Editing a minibinder against MabA

The target is the bacterial 3-oxoacyl-[acyl-carrier-protein] reductase MabA.

Target sequence: MTSSHEARVAVVTGAAQGFGQAICRGLAERGAHVVAIDITEPTETLALIEQAGQTATSLVVDVADPEQTRHVEHEVRSRYGRCDILSNNVGIFPAIHTDDMTYEAWREVITINLDSQFLMTQAVLPLMKEGGWGRIVNLTSNSIGMTPPGMTAYFASKMGVIGFTRGLANDLAPYGITANSVGATLSRTPGAESASLPLEQAAAMQAIKKVGEPEDVVGAILFLTSNDSYFVTGQTIMADGGLLRL

Starting binder: GRAEIDAEFKRLLQQLIDLFEAPFATADENPEDRRDALRLIHLAYFWAQDAPNINEPQLRTMERFIAEQERKRQ

The two are predicted to dock like this:
Amino acid sequence: MTSSHEARVAVVTGAAQGFGQAICRGLAERGAHVVAIDITEPTETLALIEQAGQTATSLVVDVADPEQTRHVEHEVRSRYGRCDILSNNVGIFPAIHTDDMTYEAWREVITINLDSQFLMTQAVLPLMKEGGWGRIVNLTSNSIGMTPPGMTAYFASKMGVIGFTRGLANDLAPYGITANSVGATLSRTPGAESASLPLEQAAAMQAIKKVGEPEDVVGAILFLTSNDSYFVTGQTIMADGGLLRL
Amino acid sequence: GRAEIDAEFKRLLQQLIDLFEAPFATADENPEDRRDALRLIHLAYFWAQDAPNINEPQLRTMERFIAEQERKRQ
């Protein structure tokens, strides 16, 4: 397994912490060259990978800004000459009731959660097509099956990710590129711990009764970005311990 | 201001957490309680992650949701 992604070049967004950091580490452990993208310098992520003797570099990019994302192709081409994997993980989730939502707040959620994935796909797609092989994995959420109130823009954006992924799968298959989505669960984070959220009680409602960690989605990402997933495209996989059963 | 928003957020989040006790206690036996528990914990989770950036529209959303849940239990 540690050689499954050898020599692959993987662009990972949201890489400074959380799911993106865990994904960066998992890919690097399997031999990939990681391009860690975040709006802030992902210093810890780079340090963890380099201390393990693995390969990473960074780009500080606001993935919601079309001007900044236009430079990603050049930077990846200059450093590696290829891109094999795109993992999109950036998102925000303000809970605002429809009666209180403004168009500006709505646009911000859609831009960050959905448009950014389109922009990043545009940025790396020429390199993937030149290589004739690609894997795109877009982070969505198991909350789409529960529809908590006050999450209208978030839900629209994450269902939009699923629709976008299906369209990519259809359009890009002739180029040897698959596109899939992964839904994550409630995970142990500093915010959840500081608020004393009853994560153990939530985990008791999962089939796998373990409090989620960001690392728990990594296996699904590694499968979907490997050669073994060549026949899996346009799909949504819930890596949530069996909390949401589609 | 900011201090008032932060204080109200903490109060509302605690109210939301307190609402978990009933649906969690019966979630294994009652599908509606399971659904409510899952919705409550996911929303609390999102608010907890967004705490530094909570604004007045989000506080109003918290208030509306709490009131809705309390009405459902009557």
């Amino acid at each position: 397994m540690t050689s499954s992604h050898e020599a692959r070049v993987a662009v990972v967004t949201g890489a400074a912490q959380g799911f993106g950091q865990a994904i960066c580490r998992g890919l690097a452990e399997r031999g990939a060259h990681v391009v860690a993208i975040d709006i802030t310098e992902p210093t810890e992520t780079l340090a963890l990978i380099e201390q393990a003797g693995q390969t990473a570099t960074s780009l500080v990019v606001d993935v919601a800004d079309p001007e900044q994302t236009r430079h990603v192709e050049h930077e990846v081409r200059s450093r590696y000459g290829r891109c094999d994997i795109l993992s999109n993980n950036v998102g925000i989730f303000p809970a605002i009731h429809t009666d209180d939502m403004t168009y500006e707040a709505w646009r911000e959620v859609i831009t960050i959660n959905l448009d950014s994935q389109f922009l990043m796909t545009q940025a790396v797609l020429p390199l993937m097509k030149e290589g004739g092989w690609g894997r795109i994995v877009n982070l969505t959420s198991n909350s789409i099956g529960m529809t908590p109130p006050g999450m209208t823009a978030y839900f629209a954006s994450k269902m939009g990710v699923i629709g976008f992924t299906r369209g990519l799968a259809n359009d890009l298959a002739p180029y040897g590129i698959t596109a899939n989505s992964v839904g994550a669960t409630l995970s142990r984070t500093p915010g959840a711990e500081s608020a004393s959220l009853p994560l153990e009680q939530a985990a008791a409602m999962q089939a796998i009764k373990k409090v989620g960690e960001p690392e728990d989605v990594v296996g699904a990402i590694l499968f979907l970005t490997s050669n073994d997933s060549y026949f899996v495209t346009g799909q949504t996989i819930m890596a949530d311990g069996g909390l949401l059963r589609l | 201001g900011r201090a008032e928003i932060d204080a109200e957020f903490k109060r509302l989040l605690q109210q939301l957490i307190d609402l978990f006790e009933a649906p969690f206690a019966t979630a294994d036996e009652n599908p509606e309680d399971r659904r409510d528990a899952l919705r409550l914990i996911h929303l609390a989770y999102f608010w907890a992650q967004d705490a530094p950036n909570i604004n007045e529209p989000q506080l109003r959303t918290m208030e509306r949701f709490i009131a809705e849940q309390e009405r459902k239990r009557q």

All structures and changes in binding described here are predictions, not measurements.

The first design changes Gln49 to Glu in the binder's second helix, and it outperforms the starting binder in silico. Like the glutamine, the glutamate rests against the target's Phe93 and Thr189 and hydrogen bonds to Thr189, but it adds a hydrogen bond to the backbone of Ala192. A carboxylate is a strong acceptor, which probably suits this spot. The binder's Asp50 also comes into contact with the target's Phe93. This design becomes the baseline.

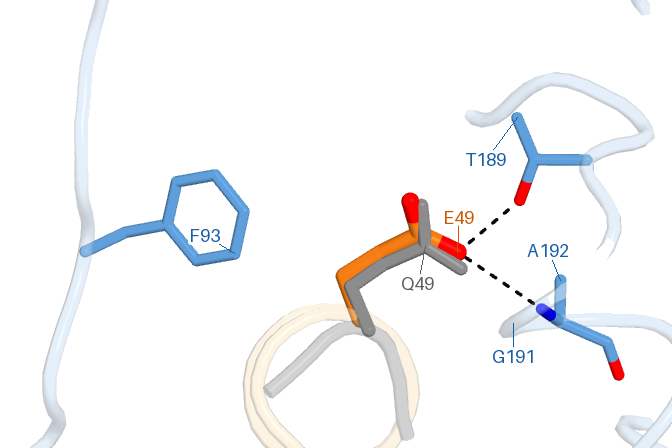
Gln49 to Glu beside Phe93, Thr189 and Ala192, with the old side chain gray, the new one orange and target residues blue. Here and below, any dashes link polar atoms that lie close in one sampled model; the description keeps to bonds found in a majority of the models.

Changing Phe24 to Tyr, in the first helix, is expected to enhance affinity. The ring stays against the target's Gln201 and Met205 and leaves Ala202, and the added hydroxyl shows no hydrogen bond to the target. The benefit may come from how the helix settles, since the binder's Ile17 now meets the target's Pro198, and its Phe20 reaches Gln201 and Met205. Tyr24 is kept.

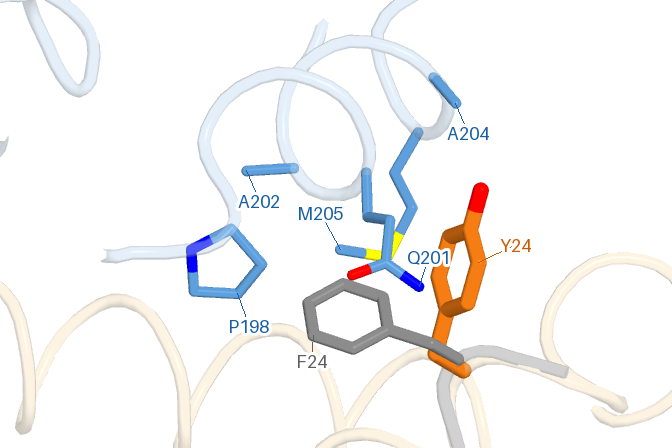
Phe24 to Tyr near the target's Gln201, Ala202 and Met205.

In the third helix, Gln58 to Met is computed to be unfavorable. Both side chains lie against the target's Pro94 and Ile96, so the contacts do not explain the loss. The baseline is unchanged.

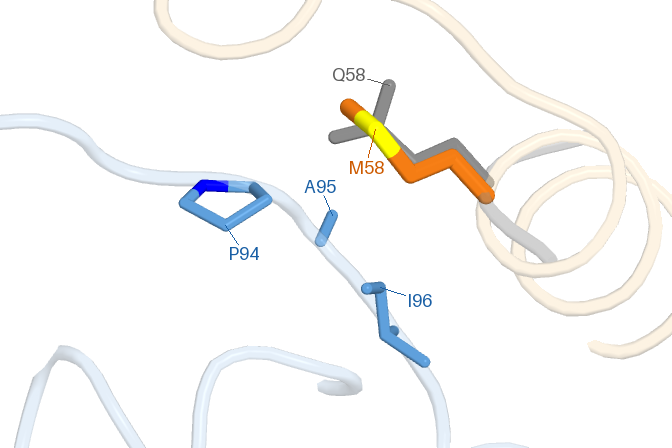
Gln58 to Met beside the target's Pro94, Ala95 and Ile96.

The next design pairs Arg34 to Glu with Phe65 to Gly, for a large predicted loss. In the second helix, Arg34 hydrogen bonds to the target's backbone at Met205 and Leu243. Glutamate removes a like-charge pairing with the target's Arg245, but gives up those bonds and hardly reaches the surface. In the third helix, glycine loses Phe65's contact with the target's Pro149 and may loosen the helix. Either edit could be responsible, and neither is kept.

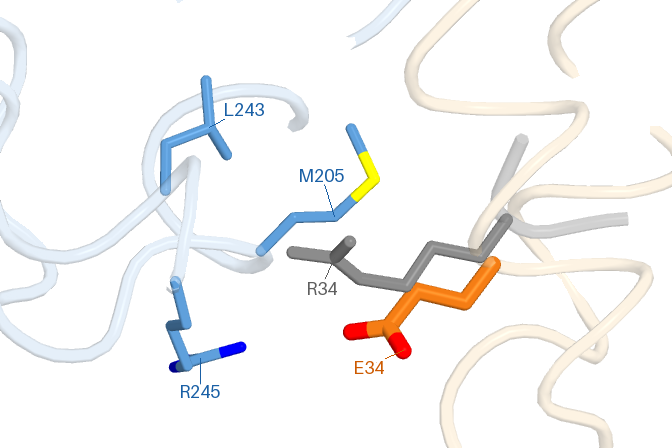
Arg34 to Glu near the target's Met205, Leu243 and Arg245.

Arg60 to His with Phe65 to Leu, both in the third helix, leaves predicted affinity about the same. Histidine loses the salt bridge to the target's Asp100, while leucine preserves the contact with Pro149. The binder's Asp50 also slips off the target's Phe93. Unless the edits offset each other, neither that salt bridge nor an aromatic ring at position 65 seems essential. The baseline stays.

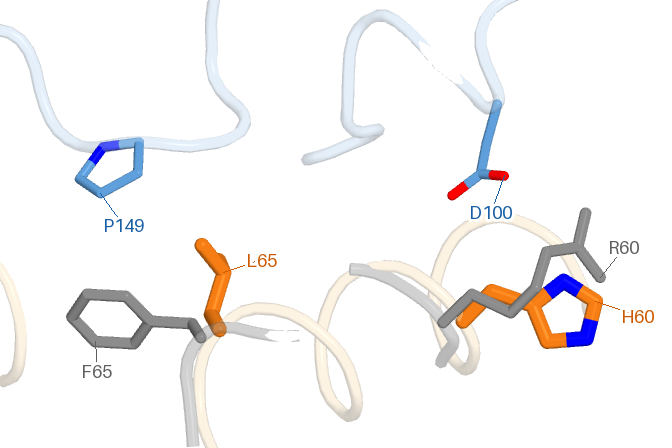
Arg60 to His and Phe65 to Leu, with the target's Asp100 and Pro149.

Tyr45 to Phe, in the second helix, is computed to be roughly neutral. Removing the hydroxyl costs a hydrogen bond to the backbone of the target's Ser187, but the ring still sits among Leu186, Ala192 and Leu197 and adds Leu199. The binder's Ile41 and Leu43 lose touch with the target's Ala202 and Pro149, respectively. The ring's packing appears to matter more than the hydrogen bond. The baseline retains tyrosine.

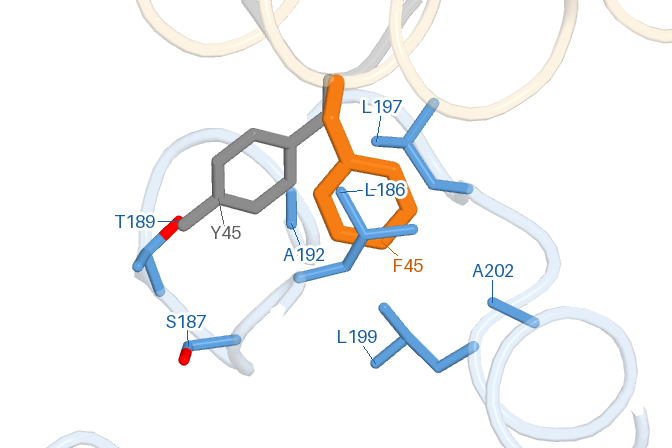
Tyr45 to Phe among the target's Leu186, Ser187, Ala192 and Leu197.

A design with Leu13 to Lys and Glu21 to Leu, both in the first helix, underperforms by a wide margin in silico. Lysine engages the target's Ala195, which Leu13 only grazes, and hydrogen bonds to its backbone. However, position 21 loses its hydrogen bond to the target's Gln201, and the binder's Arg39 loses its bond to the target's Thr147 backbone. Those losses may outweigh the new bond, or a charge at position 13 may disturb the binder's own packing. Both edits are dropped.

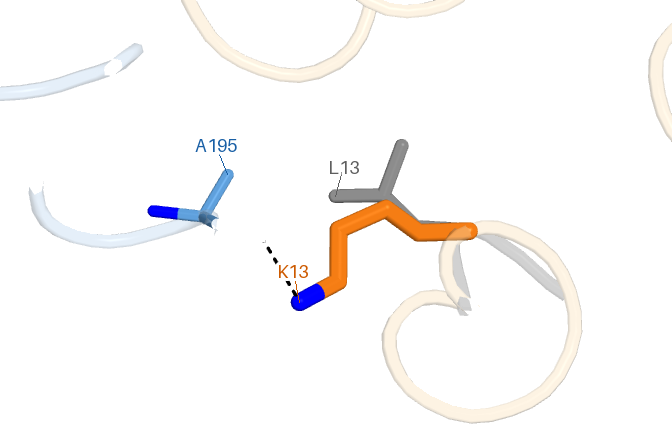
Leu13 to Lys beside the target's Ala195.

Pro57 to Trp, early in the third helix, is expected to reduce affinity sharply. The proline only brushes the target's Ile96 and Asp100, and with tryptophan the binder cannot be placed reliably. The large ring may not fit, or proline may help shape the helix, but there are no dependable contacts to say which. Pro57 stays.

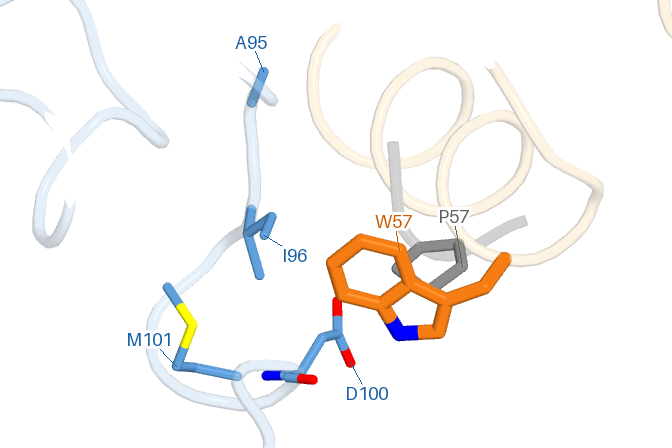
Pro57 to Trp near the target's Ala95, Ile96 and Asp100.

Together, His42 to Phe, Trp47 to Val and Gln58 to Met give a predicted gain. In the second helix, Phe42 keeps the histidine's contacts with the target's Ser143, Met146 and Leu186 and extends to Pro148 and Leu243, while Val47 largely withdraws from the target's Ala95. Met58 holds the target's Pro94 but not Ile96. Elsewhere, the binder's Phe46 gains the target's Pro148, and its Thr61 trades packing against Ile96 and His97 for a hydrogen bond to the Ala95 backbone.

A nonpolar ring in a mostly nonpolar pocket is a plausible explanation, especially as Met58 alone is a predicted loss, but no design isolates Phe42. All three edits enter the baseline.

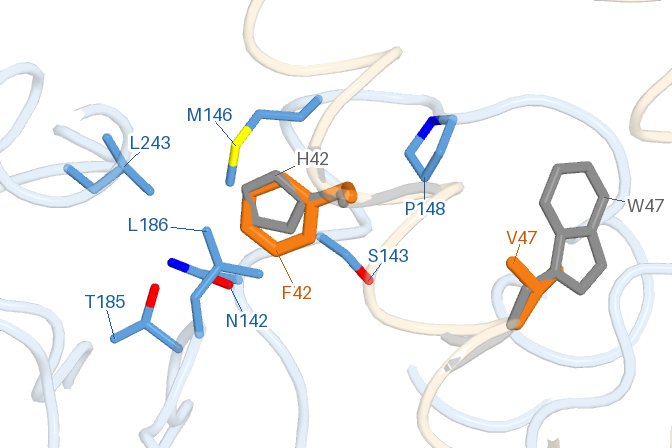
His42 to Phe and Trp47 to Val, with the target's Met146, Pro148, Leu186 and Leu243.

Combining Phe20 to Leu, Tyr45 to Arg and Phe46 to Arg is computed to be strongly unfavorable. No reliable binding arrangement emerges. In the baseline, Phe20 covers the target's Pro198, Gln201 and Met205, Tyr45 lies by its Leu186 and Leu197, and Phe46 nestles among its Phe93, Ser143, Pro148, Met151 and Tyr154. Burying charges in such greasy surroundings is probably costly, though the edits cannot be separated. None is kept.

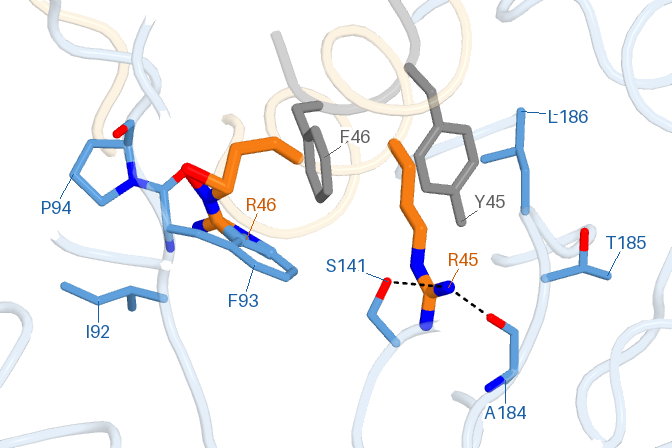
Tyr45 to Arg and Phe46 to Arg, with the target's Phe93, Pro94, Thr185 and Leu186.

Leu13 to Phe, Ala48 to Gly and Asp50 to Val bring a large predicted loss. Phe13 adds the target's Leu197 to its contact with Ala195, Gly48 loses a faint touch on Leu197, and Val50 meets the target's Phe93 as the aspartate does. Although the binder's Glu49 and Thr61 gain contacts, its Ile17 leaves Leu197 and its Tyr45 loses the bond to the target's Ser187. The new ring may displace its neighbors, and glycine may weaken the second helix. The baseline stands.

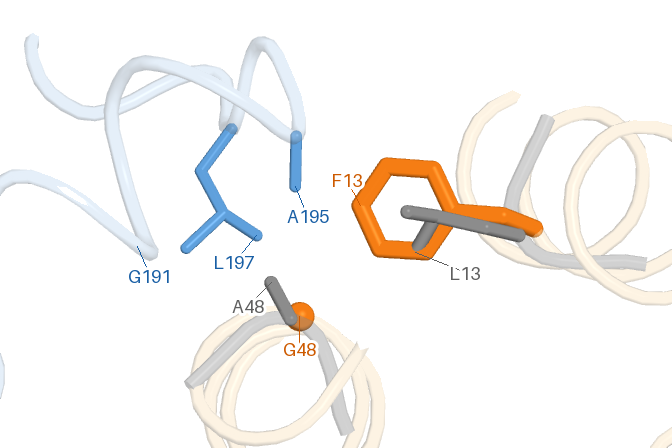
Leu13 to Phe and Ala48 to Gly near the target's Gly191, Ala195 and Leu197.

With Leu38 to Trp, Tyr45 to Asn and Pro57 to Met, the design greatly underperforms in silico. Its placement is uncertain, so only the old contacts offer clues. Tryptophan may crowd the space that Leu38, in the second helix, fills against the target's Met146, Met205 and Leu243. Small, polar asparagine is unlikely to replace a ring against the target's Leu186 and Leu197, and losing Pro57 may also contribute. The edits are discarded.

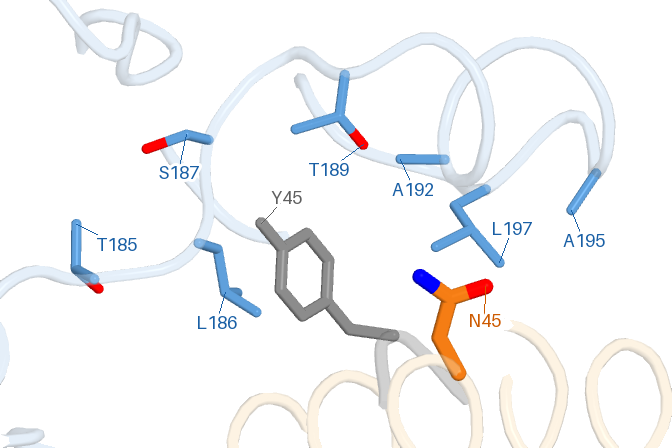
Tyr45 to Asn, laid onto the baseline's pose, with the target's Leu186, Ser187, Ala192 and Leu197.

Tyr24 to Glu with Ala48 to Lys is expected to reduce affinity greatly. This design also has no trustworthy position on the target. Glutamate removes the ring that covers the target's Gln201, Ala204 and Met205, and lysine puts a long, charged chain where alanine sits close to the target's Gly191, Ala195 and Leu197. Lost packing and crowding are both possible causes. Neither edit is carried forward.

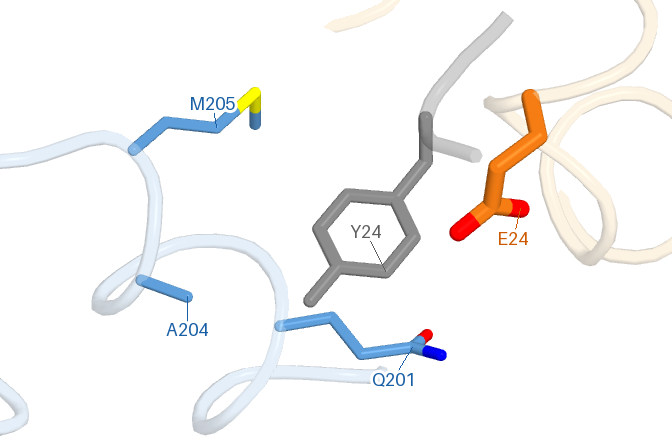
Tyr24 to Glu, laid onto the baseline's pose, with the target's Gln201, Ala204 and Met205.

Pro23 to Met in the first helix and Glu63 to Arg in the third are together computed to be favorable. Neither position steadily contacts the target, before or after. The binder's Ile41 and Phe42 pick up the target's Ala202 and Asn142, respectively. Its Glu21 loses the bond to the target's Gln201, and its Arg34 loses both the bond to Leu243 and its closeness to the like-charged Arg245. These shifts do not clearly explain the gain, though replacing a proline within a helix may steady the fold. Both edits join the baseline.

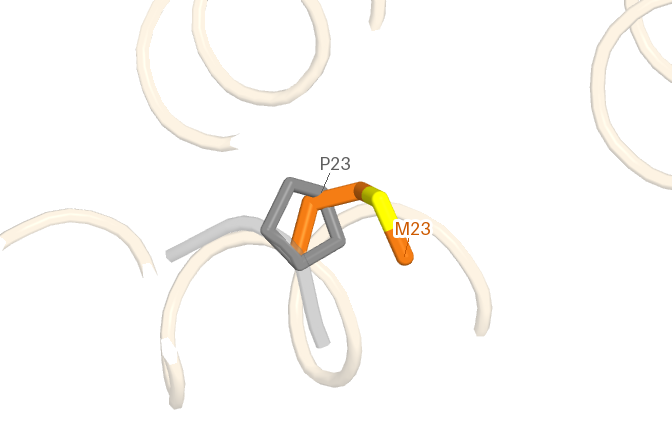
Pro23 to Met, with no target residue close enough to be drawn.

Arg39 to Leu, in the second helix, gives a predicted loss. Leucine trades a hydrogen bond to the backbone of the target's Thr147 for packing against Met146, Thr147 and Pro148. The binder's Ala37 and Phe42 gain contacts, but its Leu43 and Phe46 come away from the target's Pro149 and Pro148. The backbone bond may help seat this target loop in a way that added nonpolar surface cannot. Arg39 is retained.

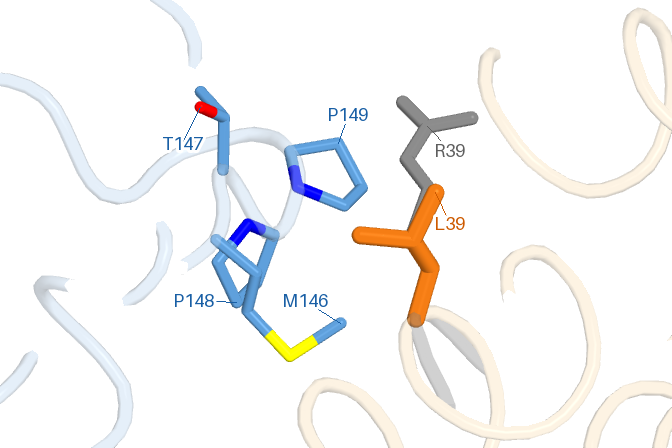
Arg39 to Leu beside the target's Met146, Thr147, Pro148 and Pro149.

Pro52 to Glu makes essentially no difference in silico. The position lies in a binder loop where neither side chain makes lasting contact with the target, and the edit is not adopted.

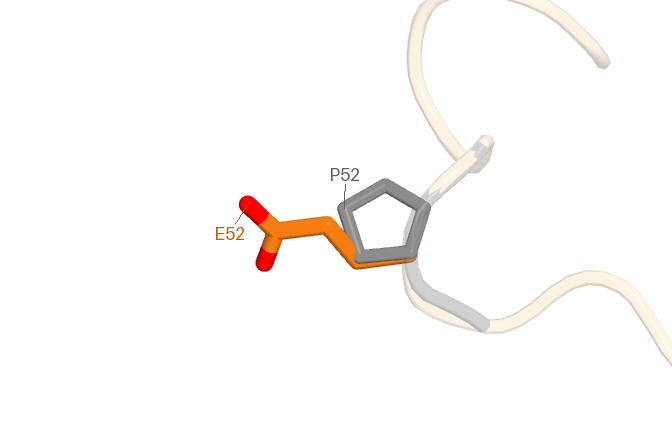
Pro52 to Glu, with no target residue near enough to show.

The best design overall carries Gln49 to Glu, Phe24 to Tyr, His42 to Phe, Trp47 to Val, Gln58 to Met, Pro23 to Met and Glu63 to Arg. It far outperforms the starting binder in silico, and its interface is predicted with confidence.

Final binder: GRAEIDAEFKRLLQQLIDLFEAMYATADENPEDRRDALRLIFLAYFVAEDAPNINEPMLRTMRRFIAEQERKRQ

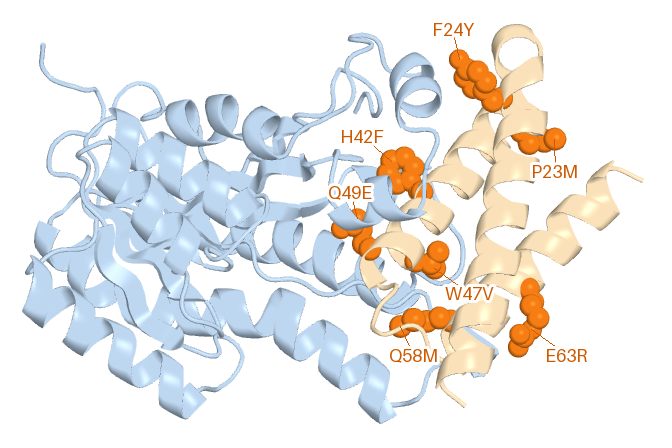
The whole final complex, with the target pale blue, the binder pale orange and side chains that differ from the start as orange spheres.

Against MabA, the predictions favor a binder with a largely nonpolar second helix. Its Leu38, Ile41, Phe42, Tyr45 and Phe46 cover the target surface around Phe93, Met146, Leu186 and Leu197, with either tyrosine or phenylalanine serving at position 45. The binder's Ile17, Phe20 and Tyr24 extend that cover toward the target's Pro198 and Met205.

Around this core, the predictions favor polar side chains that reach the target's backbone: Glu49 to Ala192, Arg39 to Thr147 and, less certainly, Arg34 to Met205. On the third helix, Thr61 bonds to the target's backbone, Arg64 pairs with its Asp99 and Asp100, and a nonpolar residue at 65 meets its Pro149, while Arg60 appears replaceable.

The predictions disfavor tryptophan in place of Pro57. On the weaker evidence of combined edits, they also disfavor charged or small polar replacements for the interface rings, glycine within helices, and extra bulk at binder positions 13, 38 and 48.